Scientist: The target is a bacterial MaoC family dehydratase, and the binder is an antibody Fv facing a site made mostly of loops.

The target sequence is MKATRIKVFSDEDIRKFAEVSGDTNAIHLDDEYAAKSRFGKRIVHGMLTASVVSAILGIDFPGLGTVYLSQSLQFKAPVFIGDQITAQVELIKYREERRIATFRTTCTNQDGVLVLDGEAVVLVPEG

The starting binder is VH: QVQLQQSGPRLVRPSQTLSLTCAISGDSVDSEFILWSWIRQSPSRGLEWLGRTNYQLKWVNYYAVSVKSRITVNPDTSRNQFTLQLNSVTPEDTALYYCARTDQDYYRARLSFYWGQGTLVTVSS VL: QSALTQPASVSGSPGQSITISCTGTSSDVGGMNAVSWYQQHPDKAPKVLLYDVSDRPSGVSSRFSGSKSGNTASLTISGLQAEDQADYHCSSTDTNKNKVFGGGTKLTVL

Here is the predicted structure of the unmutated complex.
Amino acid sequence: MKATRIKVFSDEDIRKFAEVSGDTNAIHLDDEYAAKSRFGKRIVHGMLTASVVSAILGIDFPGLGTVYLSQSLQFKAPVFIGDQITAQVELIKYREERRIATFRTTCTNQDGVLVLDGEAVVLVPEG
Amino acid sequence: QVQLQQSGPRLVRPSQTLSLTCAISGDSVDSEFILWSWIRQSPSRGLEWLGRTNYQLKWVNYYAVSVKSRITVNPDTSRNQFTLQLNSVTPEDTALYYCARTDQDYYRARLSFYWGQGTLVTVSS
Amino acid sequence: QSALTQPASVSGSPGQSITISCTGTSSDVGGMNAVSWYQQHPDKAPKVLLYDVSDRPSGVSSRFSGSKSGNTASLTISGLQAEDQADYHCSSTDTNKNKVFGGGTKLTVL
């Protein structure tokens, strides 16, 4: 059982996330700084990319009433403004007696390159 | 320098399998962040992307919808090459076939791209 | 699959600037920054001029620049030279992770 969301991050999204999170690192916000970096241009905050996984779990599947217990994250490749990110959650284990589900959580870009991999453990809402 | 050397038959009969090989020098087929692709070109349809393989934790393949039922792209780490197999060919598969290396290593300031020399494959009786 | 629309031909004189358009949809050109441009001389493999809309690989002249507005990407060649006479192709990635190409544009240098 799988659920997905597609997100293309804009400059506005990055600036909003920096404001809310306080992560104002120049690699995300300053074109001249980023142009001299190993990335060559500004990158999306890894945590902003991961946030799309949270939207799937909380809204789509399992949805409203889901409680986030844990999340592991490995950042496999950078995300640039204008990349199309497909976030996916896949149910890999469910302990029905405790309503605890484990999901594999991934993000891939428009070329199918894995940019984020991890696992989420959640408490599923009561029926 | 990275070089891609193509080989394979130039004439294939209808209903048979078209098989092409792309040998890689100056890089490894299992290099992370590298996409190994097949593209073909014909006068009637222009450039067509057929599919690709890449290694990231495991081998991953993506195929064009138009050929996905007939295509396989296989990496071979022992020979440092990758192959195209296209089953059940028709004269519509007559084209100039290219292999290509697309750099996805975003930790470099500028990406690099390499294409093979091209192989003209004719499908006819 | 989406088809990308390019003009069949364009022409210009040495020293001028010309622009080649590539129009797609919100599901490819307009939806992400994944447009590439290729130069192809007769009997040669295509050469990547630009990727990700406007980025140049190593060794590609700054005379080649790219931009995008809405569903249309543009390749601009400044300081036109005789060796620029070639076919030019665009591509984009679509929402199904397929690469789709335009029909190509023949550039004639007068």

Colleague: Every structure and outcome here is computed rather than measured. Numbering runs sequentially along each chain. Binder residues carry VH or VL, and unlabelled residues are the target's.

Scientist: The first trial pairs VH Y106→N with VL D55→E. If built, would it beat the parent sequence at binding?

Colleague: Probably not; it is predicted to fall short. VH Y106, in CDR-H3, rests against P78 and F80, while VL D55, in CDR-L2, forms a salt bridge with K41. The variant cannot be placed reliably. Losing the ring may cost nonpolar contact, but either change could be responsible.

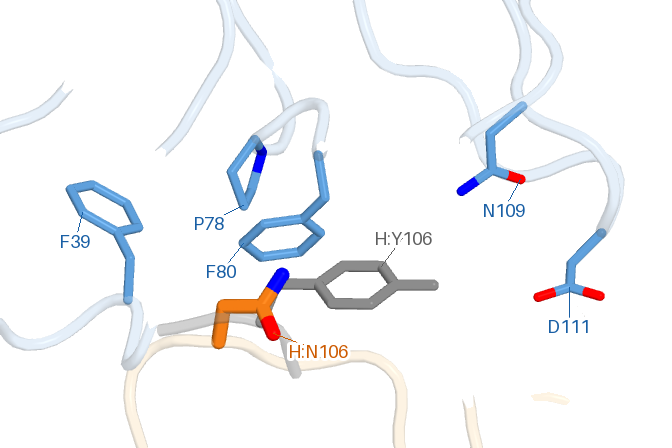
VH Y106→N near target P78 and F80, with the old side chain gray, the new one orange and target residues blue. In every panel, a dashed line is a polar contact in that particular model; a bond that most other predictions lack is treated as absent in the text.

Scientist: How do VH A109→Q and VL K97→H affect binding strength?

Colleague: Predicted strength drops sharply. VH A109 only grazes R38, but VL K97, in CDR-L3, hydrogen-bonds to T86 and the N109 backbone and lies against G112. The new contacts are uncertain, though histidine may lack lysine's reach.

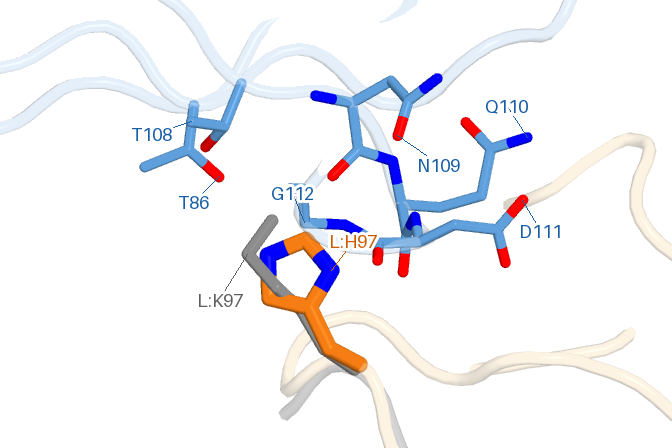
VL K97→H, overlaid on the parent's pose, near target T86, N109 and G112.

Scientist: Is VH Q56→E with VH Y107→D expected to enhance or reduce affinity?

Colleague: It is expected to reduce it. VH Q56, in CDR-H2, touches V113 and L114 and hydrogen-bonds to the latter's backbone. VH Y107 covers R38, F39 and P78. Two new acids might suit these largely nonpolar patches poorly, but there is no dependable structure to confirm that.

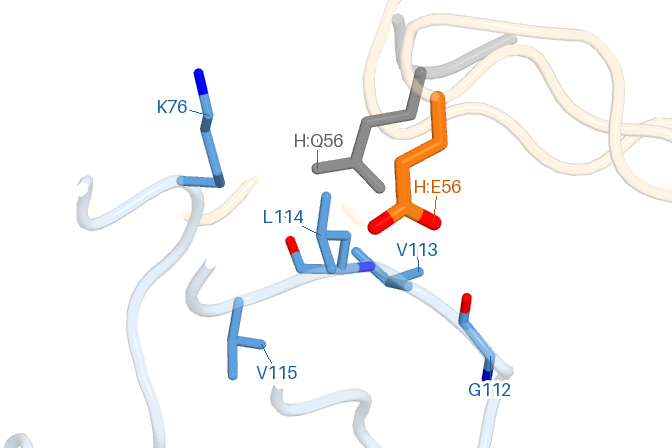
VH Q56→E, overlaid on the parent's pose, near target V113 and L114.

Scientist: Rank VH D105→Y against the parent sequence. Which binds more strongly?

Colleague: The variant appears stronger in the predictions and becomes the parent sequence. The aspartate, in CDR-H3, has no steady partner, whereas tyrosine settles against V113. Covering that nonpolar side chain probably explains the gain, even though VL A34 loses contact with Q110.

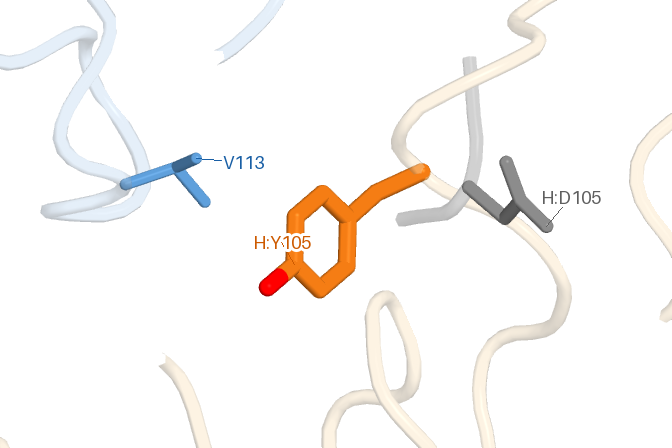
VH D105→Y beside target V113.

Scientist: True or false: VL M32→F with VL K97→H strengthens binding.

Colleague: False; predicted binding gets much weaker. VL M32, in CDR-L1, lies against Q84 and Q110, while VL K97 bonds to the N109 backbone and touches Q110 and G112. The variant's placement is unresolved. Both large losses so far share the histidine, which casts suspicion on it without isolating it.

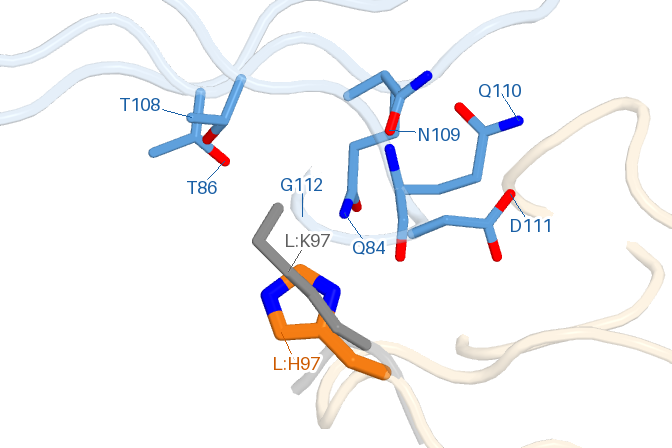
VL K97→H near target N109, Q110 and G112.

Scientist: Would a VL T93→S variant beat the parent sequence?

Colleague: Most likely, yes; it is predicted to bind better and is carried forward. This CDR-L3 serine keeps the Q110 contact and adds a hydrogen bond to D111. VL A34 also regains Q110, and VL K97 bonds to T108. Removing threonine's methyl may give the hydroxyl room to orient.

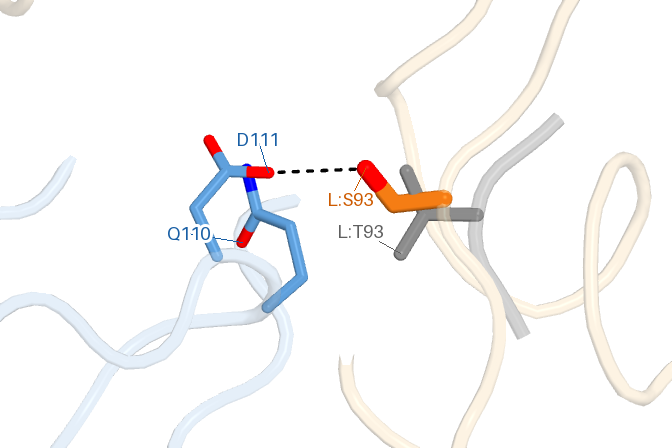
VL T93→S beside target Q110 and D111.

Scientist: What is the impact of VH N54→L with VH L57→E?

Colleague: Predicted binding strength increases, and both CDR-H2 changes join the parent sequence. At VH 54, an asparagine without a stable contact becomes a leucine against V113. At VH 57, a leucine that skims K76 and L114 becomes a glutamate salt-bridged to K76. Each suits its neighbour chemically, so either or both may help, despite VH K58 sitting near the like-charged R104.

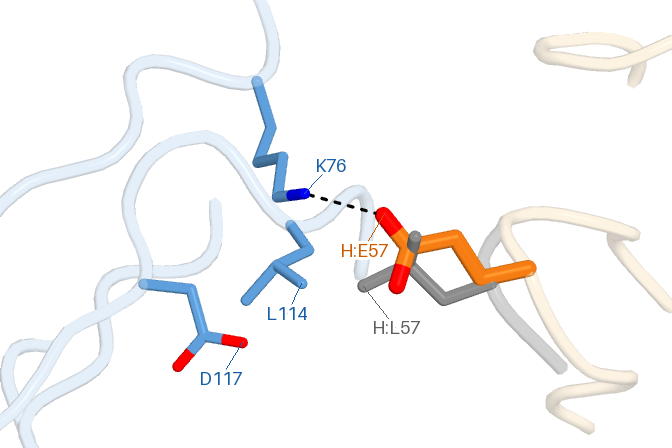
VH L57→E near target K76, L114 and D117.

Scientist: Should VL N33→H with VL T95→L enhance affinity or reduce it?

Colleague: A large reduction is expected. VL N33 nestles against G82 with a backbone-to-backbone hydrogen bond; histidine meets V8 instead. VL 95 trades Q84 for I6. VL M32 also loses Q84 and Q110, and VH A109 loses its backbone bond to R38. That suggests the interface shifts, and the new nonpolar contacts do not compensate.

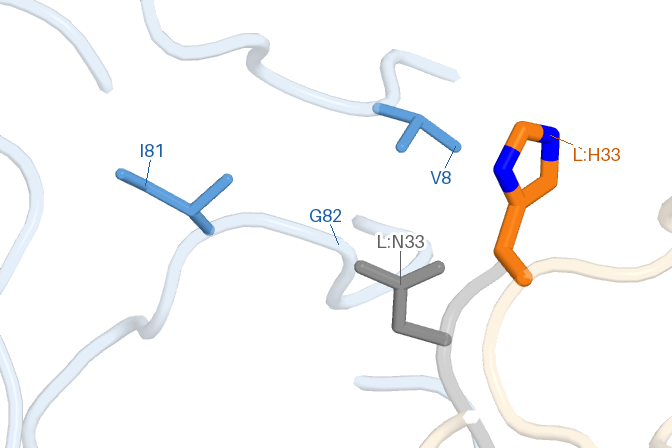
VL N33→H near target V8, I81 and G82.

Scientist: Which binds more strongly, VH L54→H with VH R108→H, or the parent sequence?

Colleague: Neither; they look equivalent in the predictions, so the parent sequence stays. Histidine at VH 54 still covers V113. VH 108 gives up a backbone bond to R38 for glancing contact with R38 and F39, and VH F33 leaves V113. The contacts don't explain why those losses cost so little.

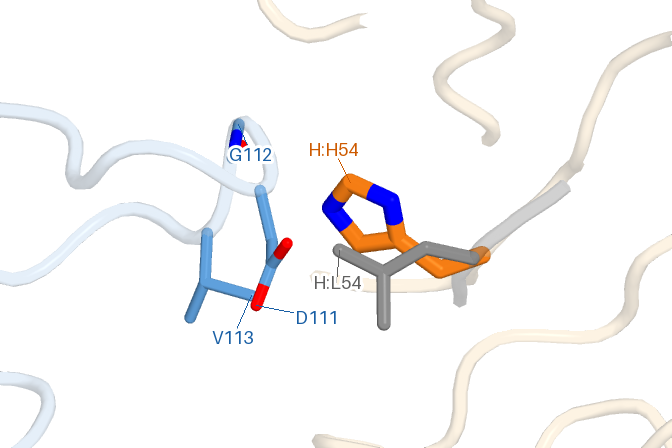
VH L54→H near target G112 and V113.

Scientist: True or false: VH Q56→Y with VH A109→D strengthens binding.

Colleague: False; modelled binding weakens. The tyrosine hydrogen-bonds to K76 and still touches L114, but loses glutamine's bond to that backbone. At VH 109, aspartate has no lasting contact where alanine's backbone bonded to that of R38. These losses may outweigh the gains, which include a salt bridge from VH R52 to D111.

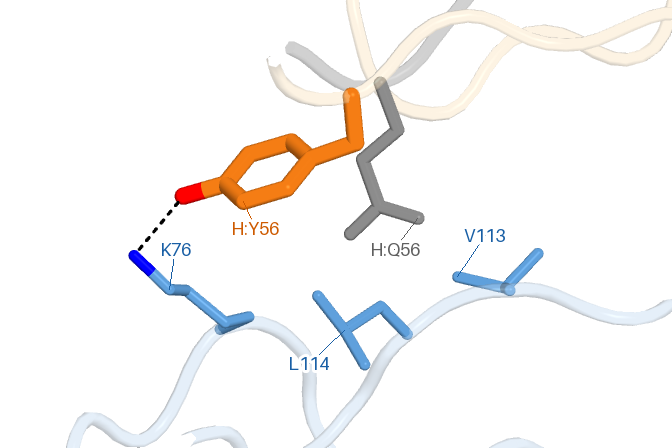
VH Q56→Y near target K76, V113 and L114.

Scientist: If VL M32→F with VL S93→A were built, would it beat the parent sequence?

Colleague: Probably not; its predicted binding falls short. Phenylalanine keeps Q84 and Q110 and adds V8, while alanine touches Q110 as serine does, so these contacts don't explain the loss. One possibility is the missing hydroxyl, which can bond to D111, although that bond is not seen consistently.

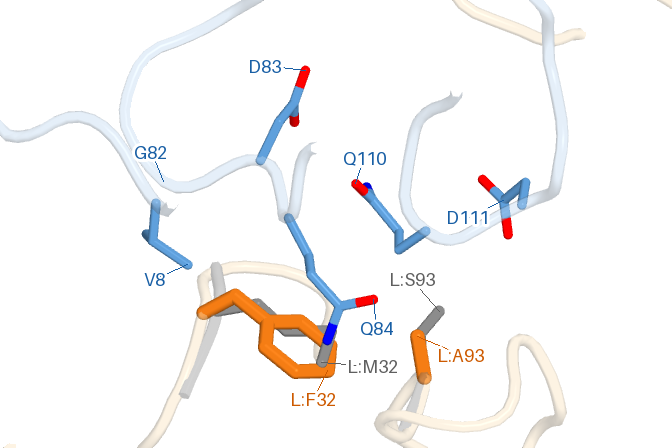
VL M32→F and VL S93→A near target V8, Q84, Q110 and D111.

Scientist: What do VH F33→L and VH Y107→D do to binding strength?

Colleague: Computed strength increases, and both are kept. VH 33, in CDR-H1, moves from V113 to A77, while VH Y105 picks up V113 and a hydrogen bond to D111. VH D107 only brushes R38, where tyrosine covered R38 and F39, and VH Q104 loses its bond to D111. The smaller leucine may let VH Y105 settle better, but neither change is isolated. The same aspartate appeared in an earlier losing pair, so it may merely be tolerated.

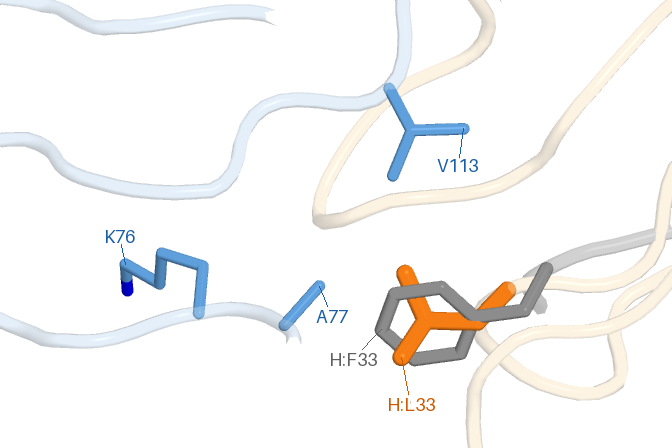
VH F33→L near target K76, A77 and V113.

Scientist: Is VL K97→H alone expected to be enhancing or reducing?

Colleague: It is expected to reduce affinity. Histidine bonds to the N109 and Q110 backbones but loses lysine's bonds to T86 and T108, and VL T95 loses its bond to Q84. This trial isolates the change, and suggests that lysine's long reach to the threonines matters.

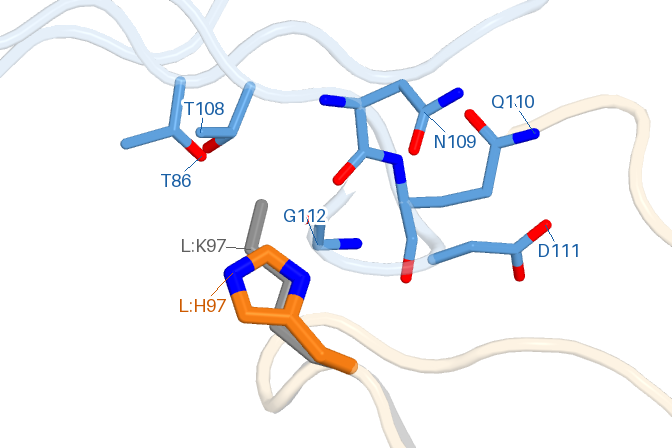
VL K97→H near target T86, T108, N109 and Q110.

Scientist: How does VL A34→L with VL T95→E rank against the parent sequence?

Colleague: The parent sequence is predicted to bind more strongly. Leucine retains the Q110 contact, but glutamate hardly reaches Q84, to which threonine hydrogen-bonds. VL M32 loses Q110, and VL S93 loses its bond to D111. Larger side chains may crowd this patch.

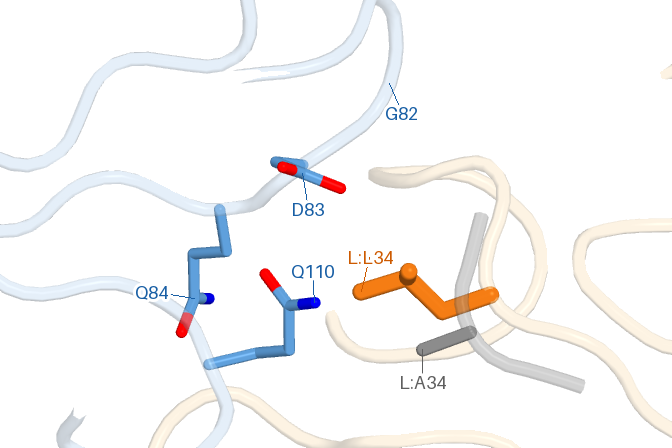
VL A34→L near target Q84 and Q110.

Scientist: Which design ranks best overall?

Colleague: The one carrying VH F33→L, VH N54→L, VH L57→E, VH D105→Y, VH Y107→D and VL T93→S. It is predicted to bind far better than the start, with a confidently modelled interface.

Its sequence is VH: QVQLQQSGPRLVRPSQTLSLTCAISGDSVDSELILWSWIRQSPSRGLEWLGRTLYQEKWVNYYAVSVKSRITVNPDTSRNQFTLQLNSVTPEDTALYYCARTDQYYDRARLSFYWGQGTLVTVSS VL: QSALTQPASVSGSPGQSITISCTGTSSDVGGMNAVSWYQQHPDKAPKVLLYDVSDRPSGVSSRFSGSKSGNTASLTISGLQAEDQADYHCSSSDTNKNKVFGGGTKLTVL

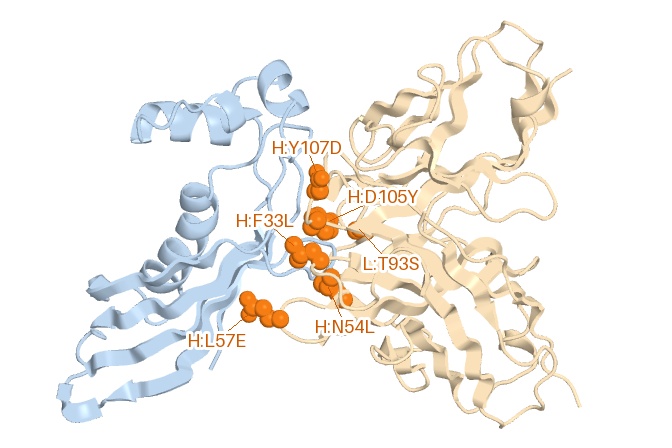
The whole final complex, with the target pale blue, the binder pale orange and side chains that differ from the start as orange spheres.

Scientist: So what does this target want from a binder?

Colleague: The predictions favor gripping the N109 to L114 loop with both chains. Single changes support tyrosine at VH 105 against V113, a small hydroxyl at VL 93 by D111, and lysine at VL 97 reaching T86 and T108. Paired changes suggest leucines at VH 33 and VH 54, and an acid at VH 57 facing K76.

They also favor keeping the backbone bonds from VH Q56 to L114, VH A109 to R38 and VL N33 to G82. The best design retains VH Y106 and the CDR-L2 acids beside K41. The predictions disfavor histidine at VL 97 and, on paired evidence only, extra bulk at VL 32, VL 33, VL 34 and VL 95, particularly where new packing comes at the price of existing hydrogen bonds.